Researcher: What surface does this 73-residue minibinder cover on serine/threonine-protein kinase B from Cyanophyceae?

Target: MSQCLNPDCLHSNPKTTNFCQKCGSKLLLKERYRGLKILGQGGFGRTFQAVDEDKPSQPYCVIKQFFPQAQGTNNQEKAEELFKREAIQLEQLGKHPQIPELFAYFSQDHRQYSTSK

Starting binder: SKEERRLNAYYYFLDEVGKAFKLAKNLGNKEAMDRLAKLFLEGKKYVEKDFDKFLEIRKEVKKILKELEKAAQ

Backbone model:
Amino acid sequence: MSQCLNPDCLHSNPKTTNFCQKCGSKLLLKERYRGLKILGQGGFGRTFQAVDEDKPSQPYCVIKQFFPQAQGTNNQEKAEELFKREAIQLEQLGKHPQIPELFAYFSQDHRQYSTSK
Amino acid sequence: SKEERRLNAYYYFLDEVGKAFKLAKNLGNKEAMDRLAKLFLEGKKYVEKDFDKFLEIRKEVKKILKELEKAAQ
């Protein structure tokens, strides 16, 4: 199963496709990370269980999607800054055994994402 | 607003944890590094779930930071 990441869709697709059958959105982030299911939602967005299809073992990873309230306000800009700041701290602490390793932080389809172990 | 207060407090918390962790690493203080890593994860967990609990966690981070700053002088 392949989880569409488009906030307006979230359709579940067969693993054999790279574009959502309902909305047409790309199912792969950075042409490698495939979402499998929604793990949860917080104040800054959603978290998805995923796999890294660019590795032979397709190891599990976590996708975090920045998706706050849709309105452009000072709170939204602050929340986006905090999403990035949190990822930076995760990267800085990433060698510590209890901290998930940050793999990437990037934008795709006008949304900010991070991936981690 | 309450939301602005929460976001500002989280901003300072992230900065304080980052500074404290860097100092602890530079001093070779593994015990502080372990404690700060746990406090970071808990603060991240509670900032939206329980703001009073988050503030307690931030207070502990600030205490550790102050102690590390004194040790680094």
């Amino acid at each position: 199963m392949s989880q569409c990441l488009n906030p307006d869709c979230l359709h579940s697709n067969p693993k054999t496709t790279n574009f959502c059958q309902k909305c047409g959105s790309k199912l792969l982030l950075k042409e490698r990370y495939r979402g499998l299911k929604i793990l949860g939602q917080g104040g800054f967005g959603r978290t998805f269980q995923a796999v890294d299809e660019d590795k032979p073992s397709q190891p599990y990873c976590v996708i975090k999607q920045f998706f706050p309230q849709a309105q452009g306000t000072n709170n939204q800009e602050k929340a986006e800054e905090l999403f990035k700041r949190e990822a930076i701290q995760l990267e800085q602490l990433g060698k510590h055994p209890q901290i998930p390793e940050l793999f990437a932080y990037f934008s795709q389809d006008h949304r900010q994402y991070s991936t981690s172990k | 607003s309450k939301e602005e207060r929460r976001l500002n407090a989280y901003y300072y918390f992230l900065d304080e944890v980052g500074k404290a962790f860097k100092l602890a690493k530079n001093l070779g203080n593994k015990e502080a590094m372990d404690r700060l890593a746990k406090l970071f994860l808990e603060g991240k967990k509670y900032v939206e779930k329980d703001f009073d609990k988050f503030l307690e966690i931030r207070k502990e981070v600030k205490k550790i930071l102050k102690e590390l700053e004194k040790a680094a002088q």

Modeller: Two binder helices cover a helical stretch of the target and nearby loops, where hydrophobic patches lie among charged and polar groups. All structures and outcomes here are computed predictions, unverified by measurement. Substitutions are always in the binder, and I identify target residues as such.

Researcher: Compare p.Gly18Ala with the starting design: which is predicted to bind more tightly?

Modeller: The starting design, which remains the current lead. Gly18, in the first helix, grazes target Gln89, and alanine adds only a brush with target Gln92. Binder Leu14 stops packing against target Gln89, while binder Leu7 gains target Ala79. These shifts offer no clear explanation.

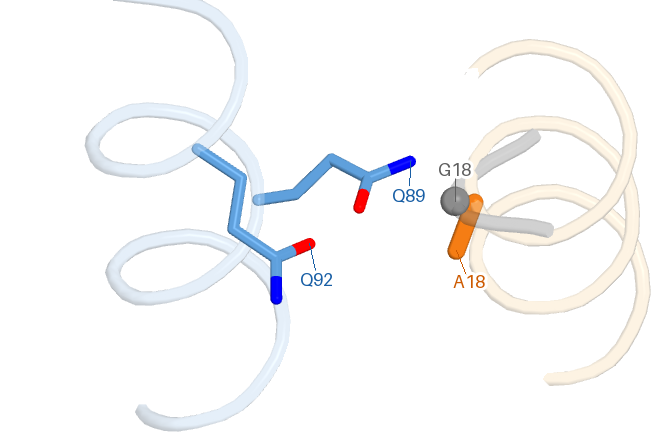
The p.Gly18Ala site, with the old side chain gray, the new one orange, and target Gln89 and Gln92 blue. The close-ups each come from a single predicted structure, whose polar contacts are dashed; the text counts only contacts that most of the models share.

Researcher: Weaker or stronger in the predictions: the binder with p.Asn8Tyr?

Modeller: Much weaker. Asn8, in the first helix, hydrogen-bonds to target Lys78, whereas the tyrosine candidate has no reliable bound arrangement. The bulky ring may not fit where the small amide does.

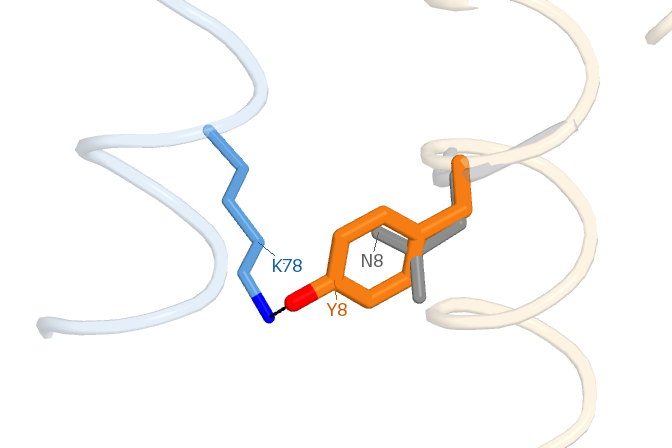
The p.Asn8Tyr substitution beside target Lys78.

Researcher: Judge p.Asn8Lys/p.Phe21Tyr/p.Asp34Lys: does predicted binding drop?

Modeller: Yes, sharply, and the binder's placement becomes uncertain. Originally, Asn8 bonds to target Lys78, Phe21 rests against target Leu93, and Asp34, in the second helix, hydrogen-bonds to target His96. The lysines remove hydrogen-bond acceptors and tyrosine adds polarity at a hydrophobic contact, but no single substitution can be blamed.

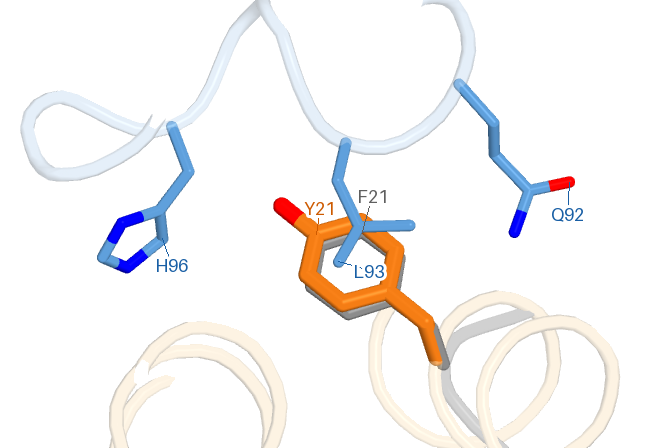
The p.Phe21Tyr substitution with target Gln92, Leu93 and His96.

Researcher: Is modelled binding diminished with p.Tyr10Ala/p.Tyr11Ile/p.Phe40Val?

Modeller: Yes, greatly. In the current lead, Tyr10 lies against target Phe44 and Leu82 and hydrogen-bonds to target Glu86. Tyr11 covers target Lys78, Glu81 and Leu82, while Phe40 meets target Gln89, Leu93 and Ile99. Removing these rings together probably strips too much packing from both helices, and no dependable complex emerges.

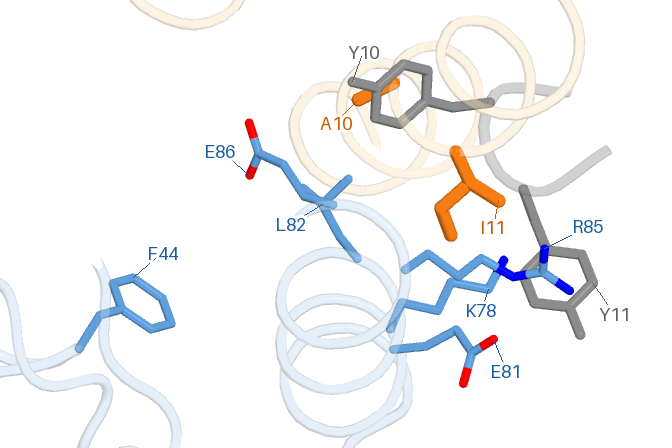
The p.Tyr10Ala/p.Tyr11Ile substitutions with target Phe44, Lys78, Glu81, Leu82, Arg85 and Glu86.

Researcher: What does p.Leu14Met do to predicted affinity?

Modeller: Lowers it. Leu14, in the first helix, nestles against target Arg85, Glu86 and Gln89. Methionine keeps the backbone hydrogen bond to target Gln89 but shifts its packing from there to target Leu82, and binder Phe40 loses target Ile99. Branched leucine may fit better than a flexible chain.

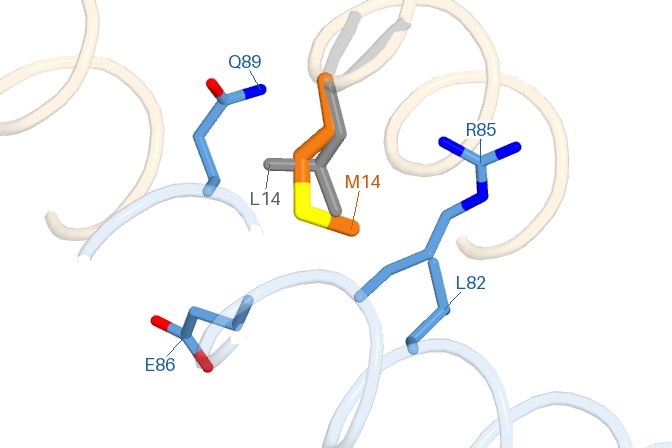
The p.Leu14Met substitution among target Leu82, Arg85, Glu86 and Gln89.

Researcher: Which is expected to bind more tightly, p.Leu14Gln or the current lead?

Modeller: The current lead, by far. The candidate cannot be placed with confidence. Leucine presumably covers the hydrocarbon portions of target Arg85, Glu86 and Gln89, a job that suits a polar amide poorly.

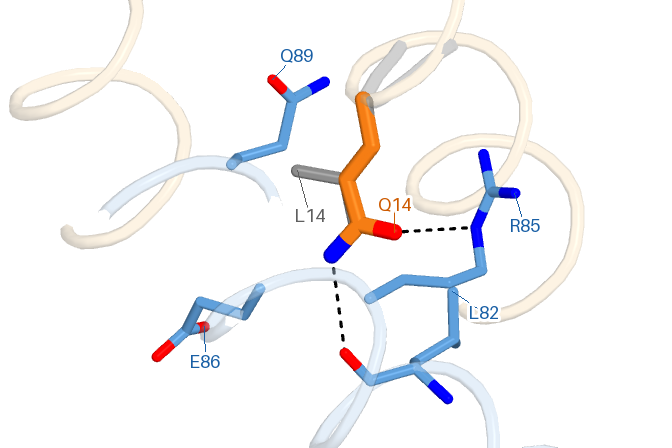
The p.Leu14Gln substitution among target Leu82, Arg85, Glu86 and Gln89.

Researcher: Is predicted binding weaker or stronger with p.Glu48Ser?

Modeller: Stronger, so this becomes the current lead. Glu48, in the second helix, touches target Gly42 and hydrogen-bonds to the backbone of target Gly43. Serine keeps that bond with a short, neutral side chain, perhaps at less cost in shedding water. Binder Glu3 and Leu7 gain packing against target Ala70 and Ala79 respectively, although salt bridges from binder Asp15 to target Arg85 and binder Lys44 to target Glu86 disappear.

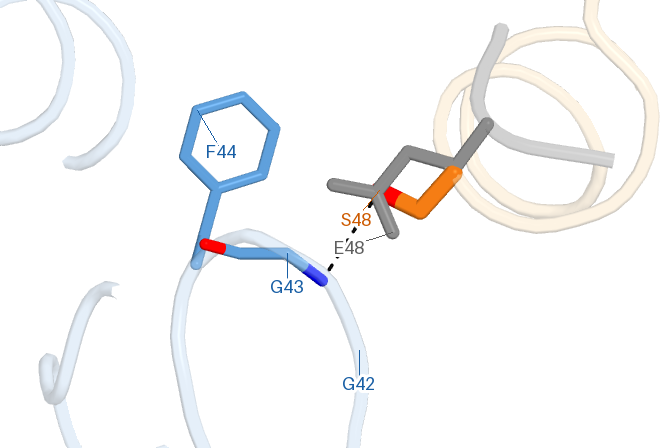
The p.Glu48Ser substitution beside target Gly42, Gly43 and Phe44.

Researcher: Judge p.Leu7Phe/p.Phe21Val/p.Phe40Tyr: does computed binding drop?

Modeller: Yes, steeply, leaving no trustworthy arrangement. In the current lead, Leu7 fits among target Phe44, Asn75, Ala79 and Leu82. Phe21 meets target Leu93 and His96, and Phe40 meets target Gln89, Leu90, Leu93 and Ile99. Crowding at 7, a gap at 21 or a buried hydroxyl at 40 could each contribute.

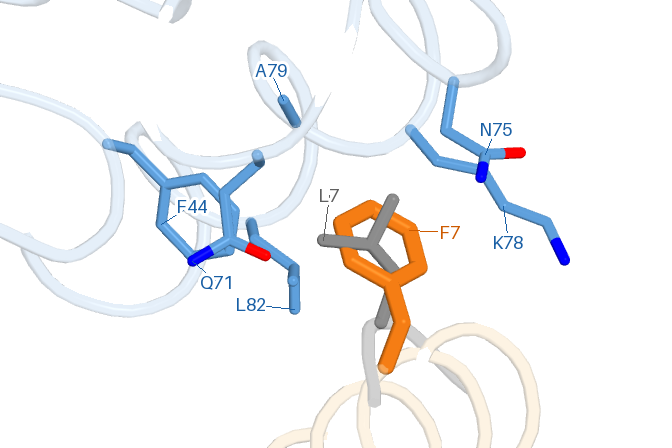
The p.Leu7Phe substitution with target Phe44, Gln71, Asn75, Lys78, Ala79 and Leu82.

Researcher: Is predicted binding diminished with p.Leu41Asn?

Modeller: Yes, diminished. Leu41, in the second helix, leans on target Ile99, whereas asparagine hydrogen-bonds to the backbone of target Gln98. In this setting, the bond apparently fails to repay the lost hydrophobic contact.

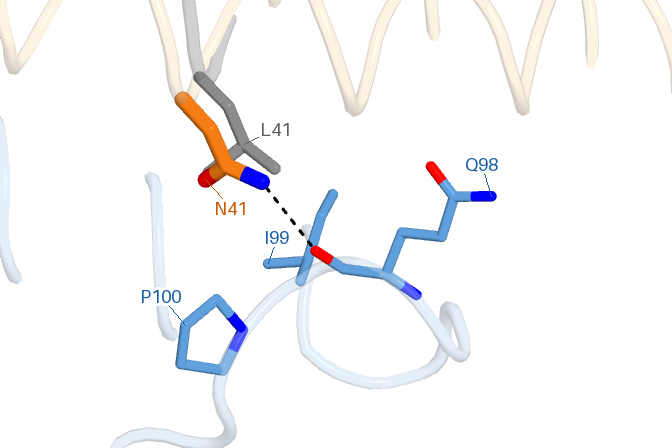
The p.Leu41Asn substitution near target Gln98, Ile99 and Pro100.

Researcher: What does p.Met33His do to modelled affinity?

Modeller: Lowers it greatly. Met33, in the second helix, only skims target His96, and histidine skims target Leu93 as well. Binder Phe21 loses target His96, but binder Val17 gains target Gln89 and binder Lys44 regains its salt bridge. The contacts don't explain so large a fall.

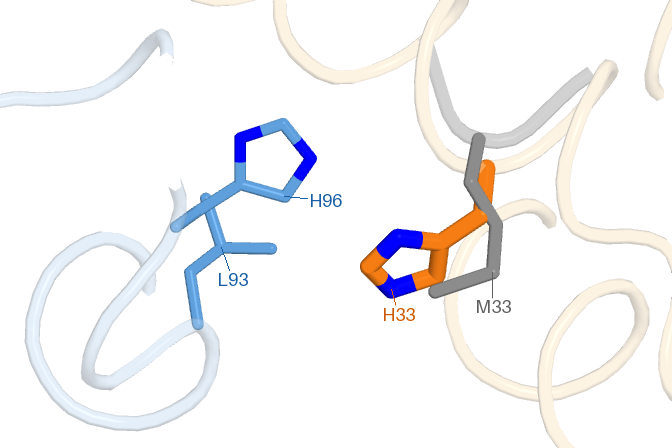
The p.Met33His substitution near target Leu93 and His96.

Researcher: Compare p.Leu14Met, now alongside Ser48, with the current lead: which is predicted to bind more tightly?

Modeller: The current lead. Methionine again trades target Gln89 for target Leu82, this time losing the backbone hydrogen bond too. Binder Lys44 recovers its salt bridge to target Glu86, but leucine's shape seems to matter more.

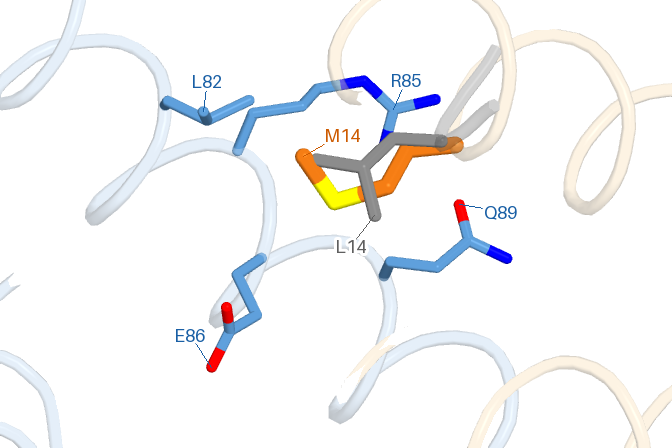
The p.Leu14Met substitution with target Leu82, Arg85, Glu86 and Gln89.

Researcher: Weaker or stronger, as modelled: the binder with p.Tyr11Ile alone?

Modeller: Far weaker, with no reliable placement. In the current lead, Tyr11 lies over target Leu82 and Arg85 and hydrogen-bonds to that arginine. Isoleucine offers neither a flat ring nor a hydroxyl, suggesting that hydrophobicity alone is insufficient here.

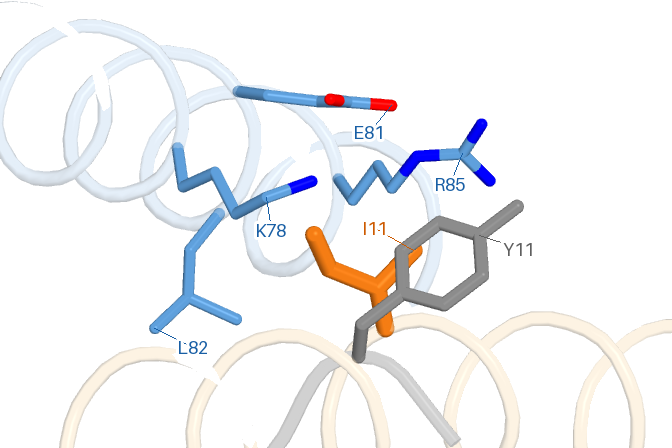
The p.Tyr11Ile substitution with target Lys78, Glu81, Leu82 and Arg85.

Researcher: Judge p.Lys44Arg: does expected binding drop?

Modeller: No, it climbs, and Arg44 joins Ser48 in the current lead. At this second-helix position, both side chains rest against target Glu86, close to the like charge of target Lys64. Arginine's broader charged group may suit that spot, but the unchanged contacts leave the reason open.

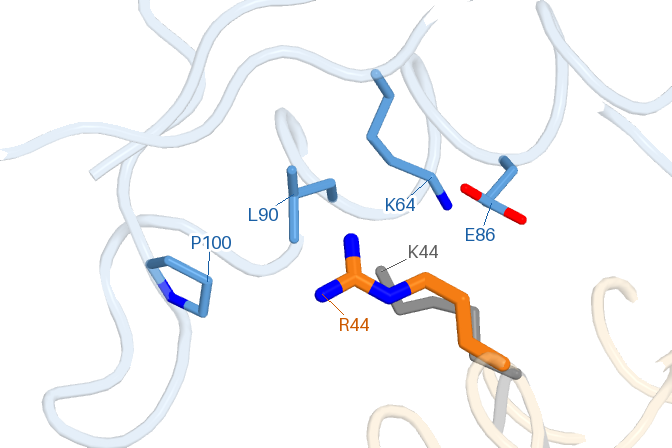
The p.Lys44Arg substitution with target Lys64, Glu86, Leu90 and Pro100.

Researcher: What does p.Gly18Leu do to predicted affinity?

Modeller: Nothing meaningful, so the current lead stands. Where glycine grazes target Gln89, leucine packs against target Gln92. Binder Leu14 gains packing with target Gln89 while binder Tyr11 loses it with target Arg85, so the changes may cancel.

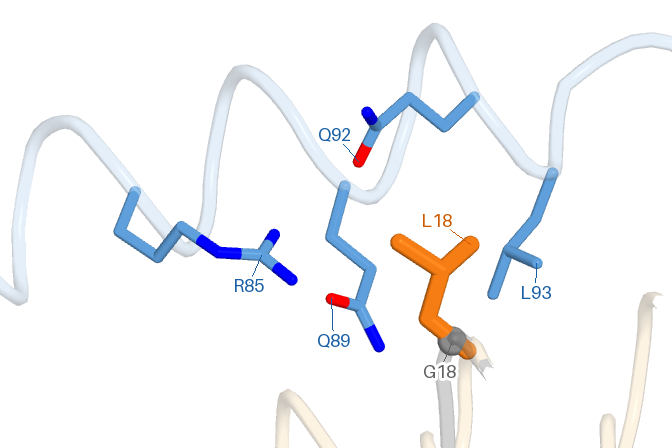
The p.Gly18Leu substitution with target Arg85, Gln89, Gln92 and Leu93.

Researcher: Compare p.Glu4Arg with the current lead: which has tighter computed binding?

Modeller: Neither; they look equivalent, and Glu4 stays. Early in the first helix, it brushes target Asn75, while arginine brushes target Asn74 too. Binder Lys38 loses target Gln98. Position 4 seems too peripheral for the charge reversal to matter.

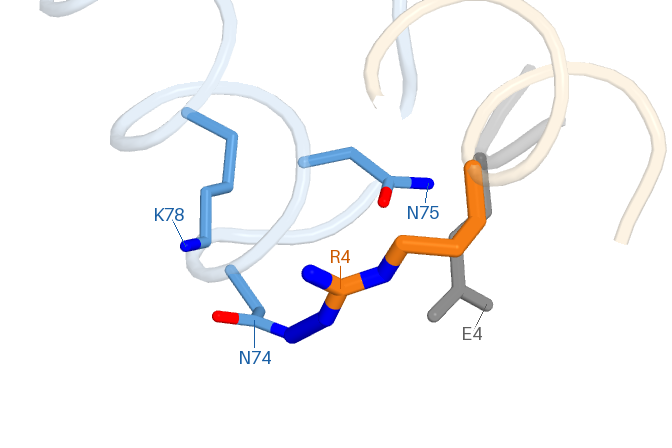
The p.Glu4Arg substitution near target Asn74, Asn75 and Lys78.

Researcher: Is predicted binding weaker or stronger with p.Gly18Leu/p.Lys25Glu/p.Leu41Asn?

Modeller: Stronger, and all three carry forward. Leu18 reaches target Gln92, Asn41 exchanges packing against target Ile99 for a bond to the backbone of target Gln98, and position 25 has no steady target contact before or after. Binder Asp34 gains a backbone hydrogen bond to target Gln98, Arg44 a salt bridge to target Glu86, and Leu14 packing against target Gln89. Binder Tyr10 and Lys38 lose packing against target Glu86 and Gln98 respectively.

Alone, p.Gly18Leu is neutral and p.Leu41Asn is unfavorable in an earlier lead, while p.Lys25Glu never appears separately. The substitutions may cooperate, but none earns individual credit.

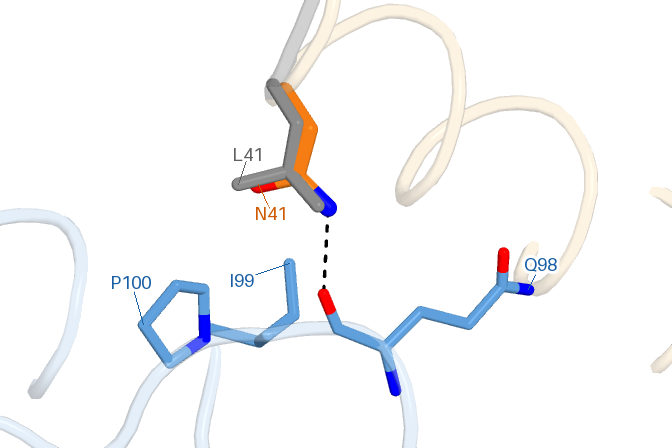
The p.Leu41Asn substitution beside target Gln98, Ile99 and Pro100.

Researcher: Which design comes out best overall?

Modeller: The one carrying p.Gly18Leu/p.Lys25Glu/p.Leu41Asn/p.Lys44Arg/p.Glu48Ser. It is predicted to bind far better than the start, with a confidently modelled interface.

Final binder: SKEERRLNAYYYFLDEVLKAFKLAENLGNKEAMDRLAKLFNEGRKYVSKDFDKFLEIRKEVKKILKELEKAAQ

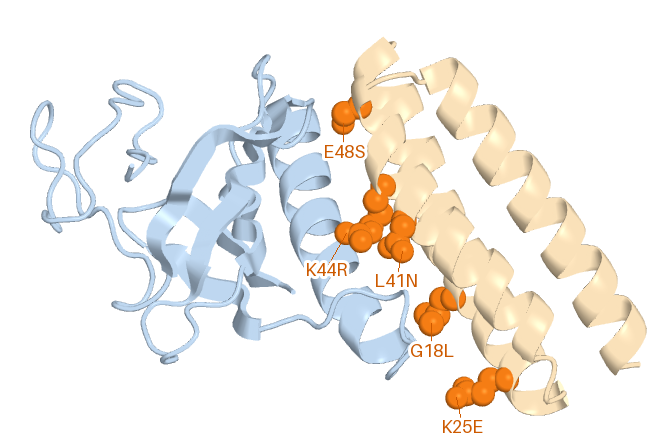
The whole final complex, with the target pale blue, the binder pale orange, and side chains that differ from the start as orange spheres.

Researcher: What does this target want from a binder?

Modeller: The predictions favor keeping two hydrophobic patches covered. Binder Leu7, Tyr10 and Tyr11 cover the area around target Phe44 and Leu82, while binder Phe21, Ala37 and Phe40 cover that around target Leu93 and Ile99, with binder Leu14 between them. Single substitutions support tyrosine at 11 and leucine at 14; the case for the others rests on contacts or combined changes.

Around this core, the predictions favor a small, neutral serine at 48 against the backbone of target Gly43, and arginine at 44 beside target Glu86. Binder Asp15 and Asp34 supply polar partners for target Arg85 and His96, while binder Leu18, Glu25 and Asn41 are supported only as a set. The predictions disfavor stripping out the aromatic rings, as well as methionine or glutamine at 14, tyrosine at 8, alanine at 18 and histidine at 33.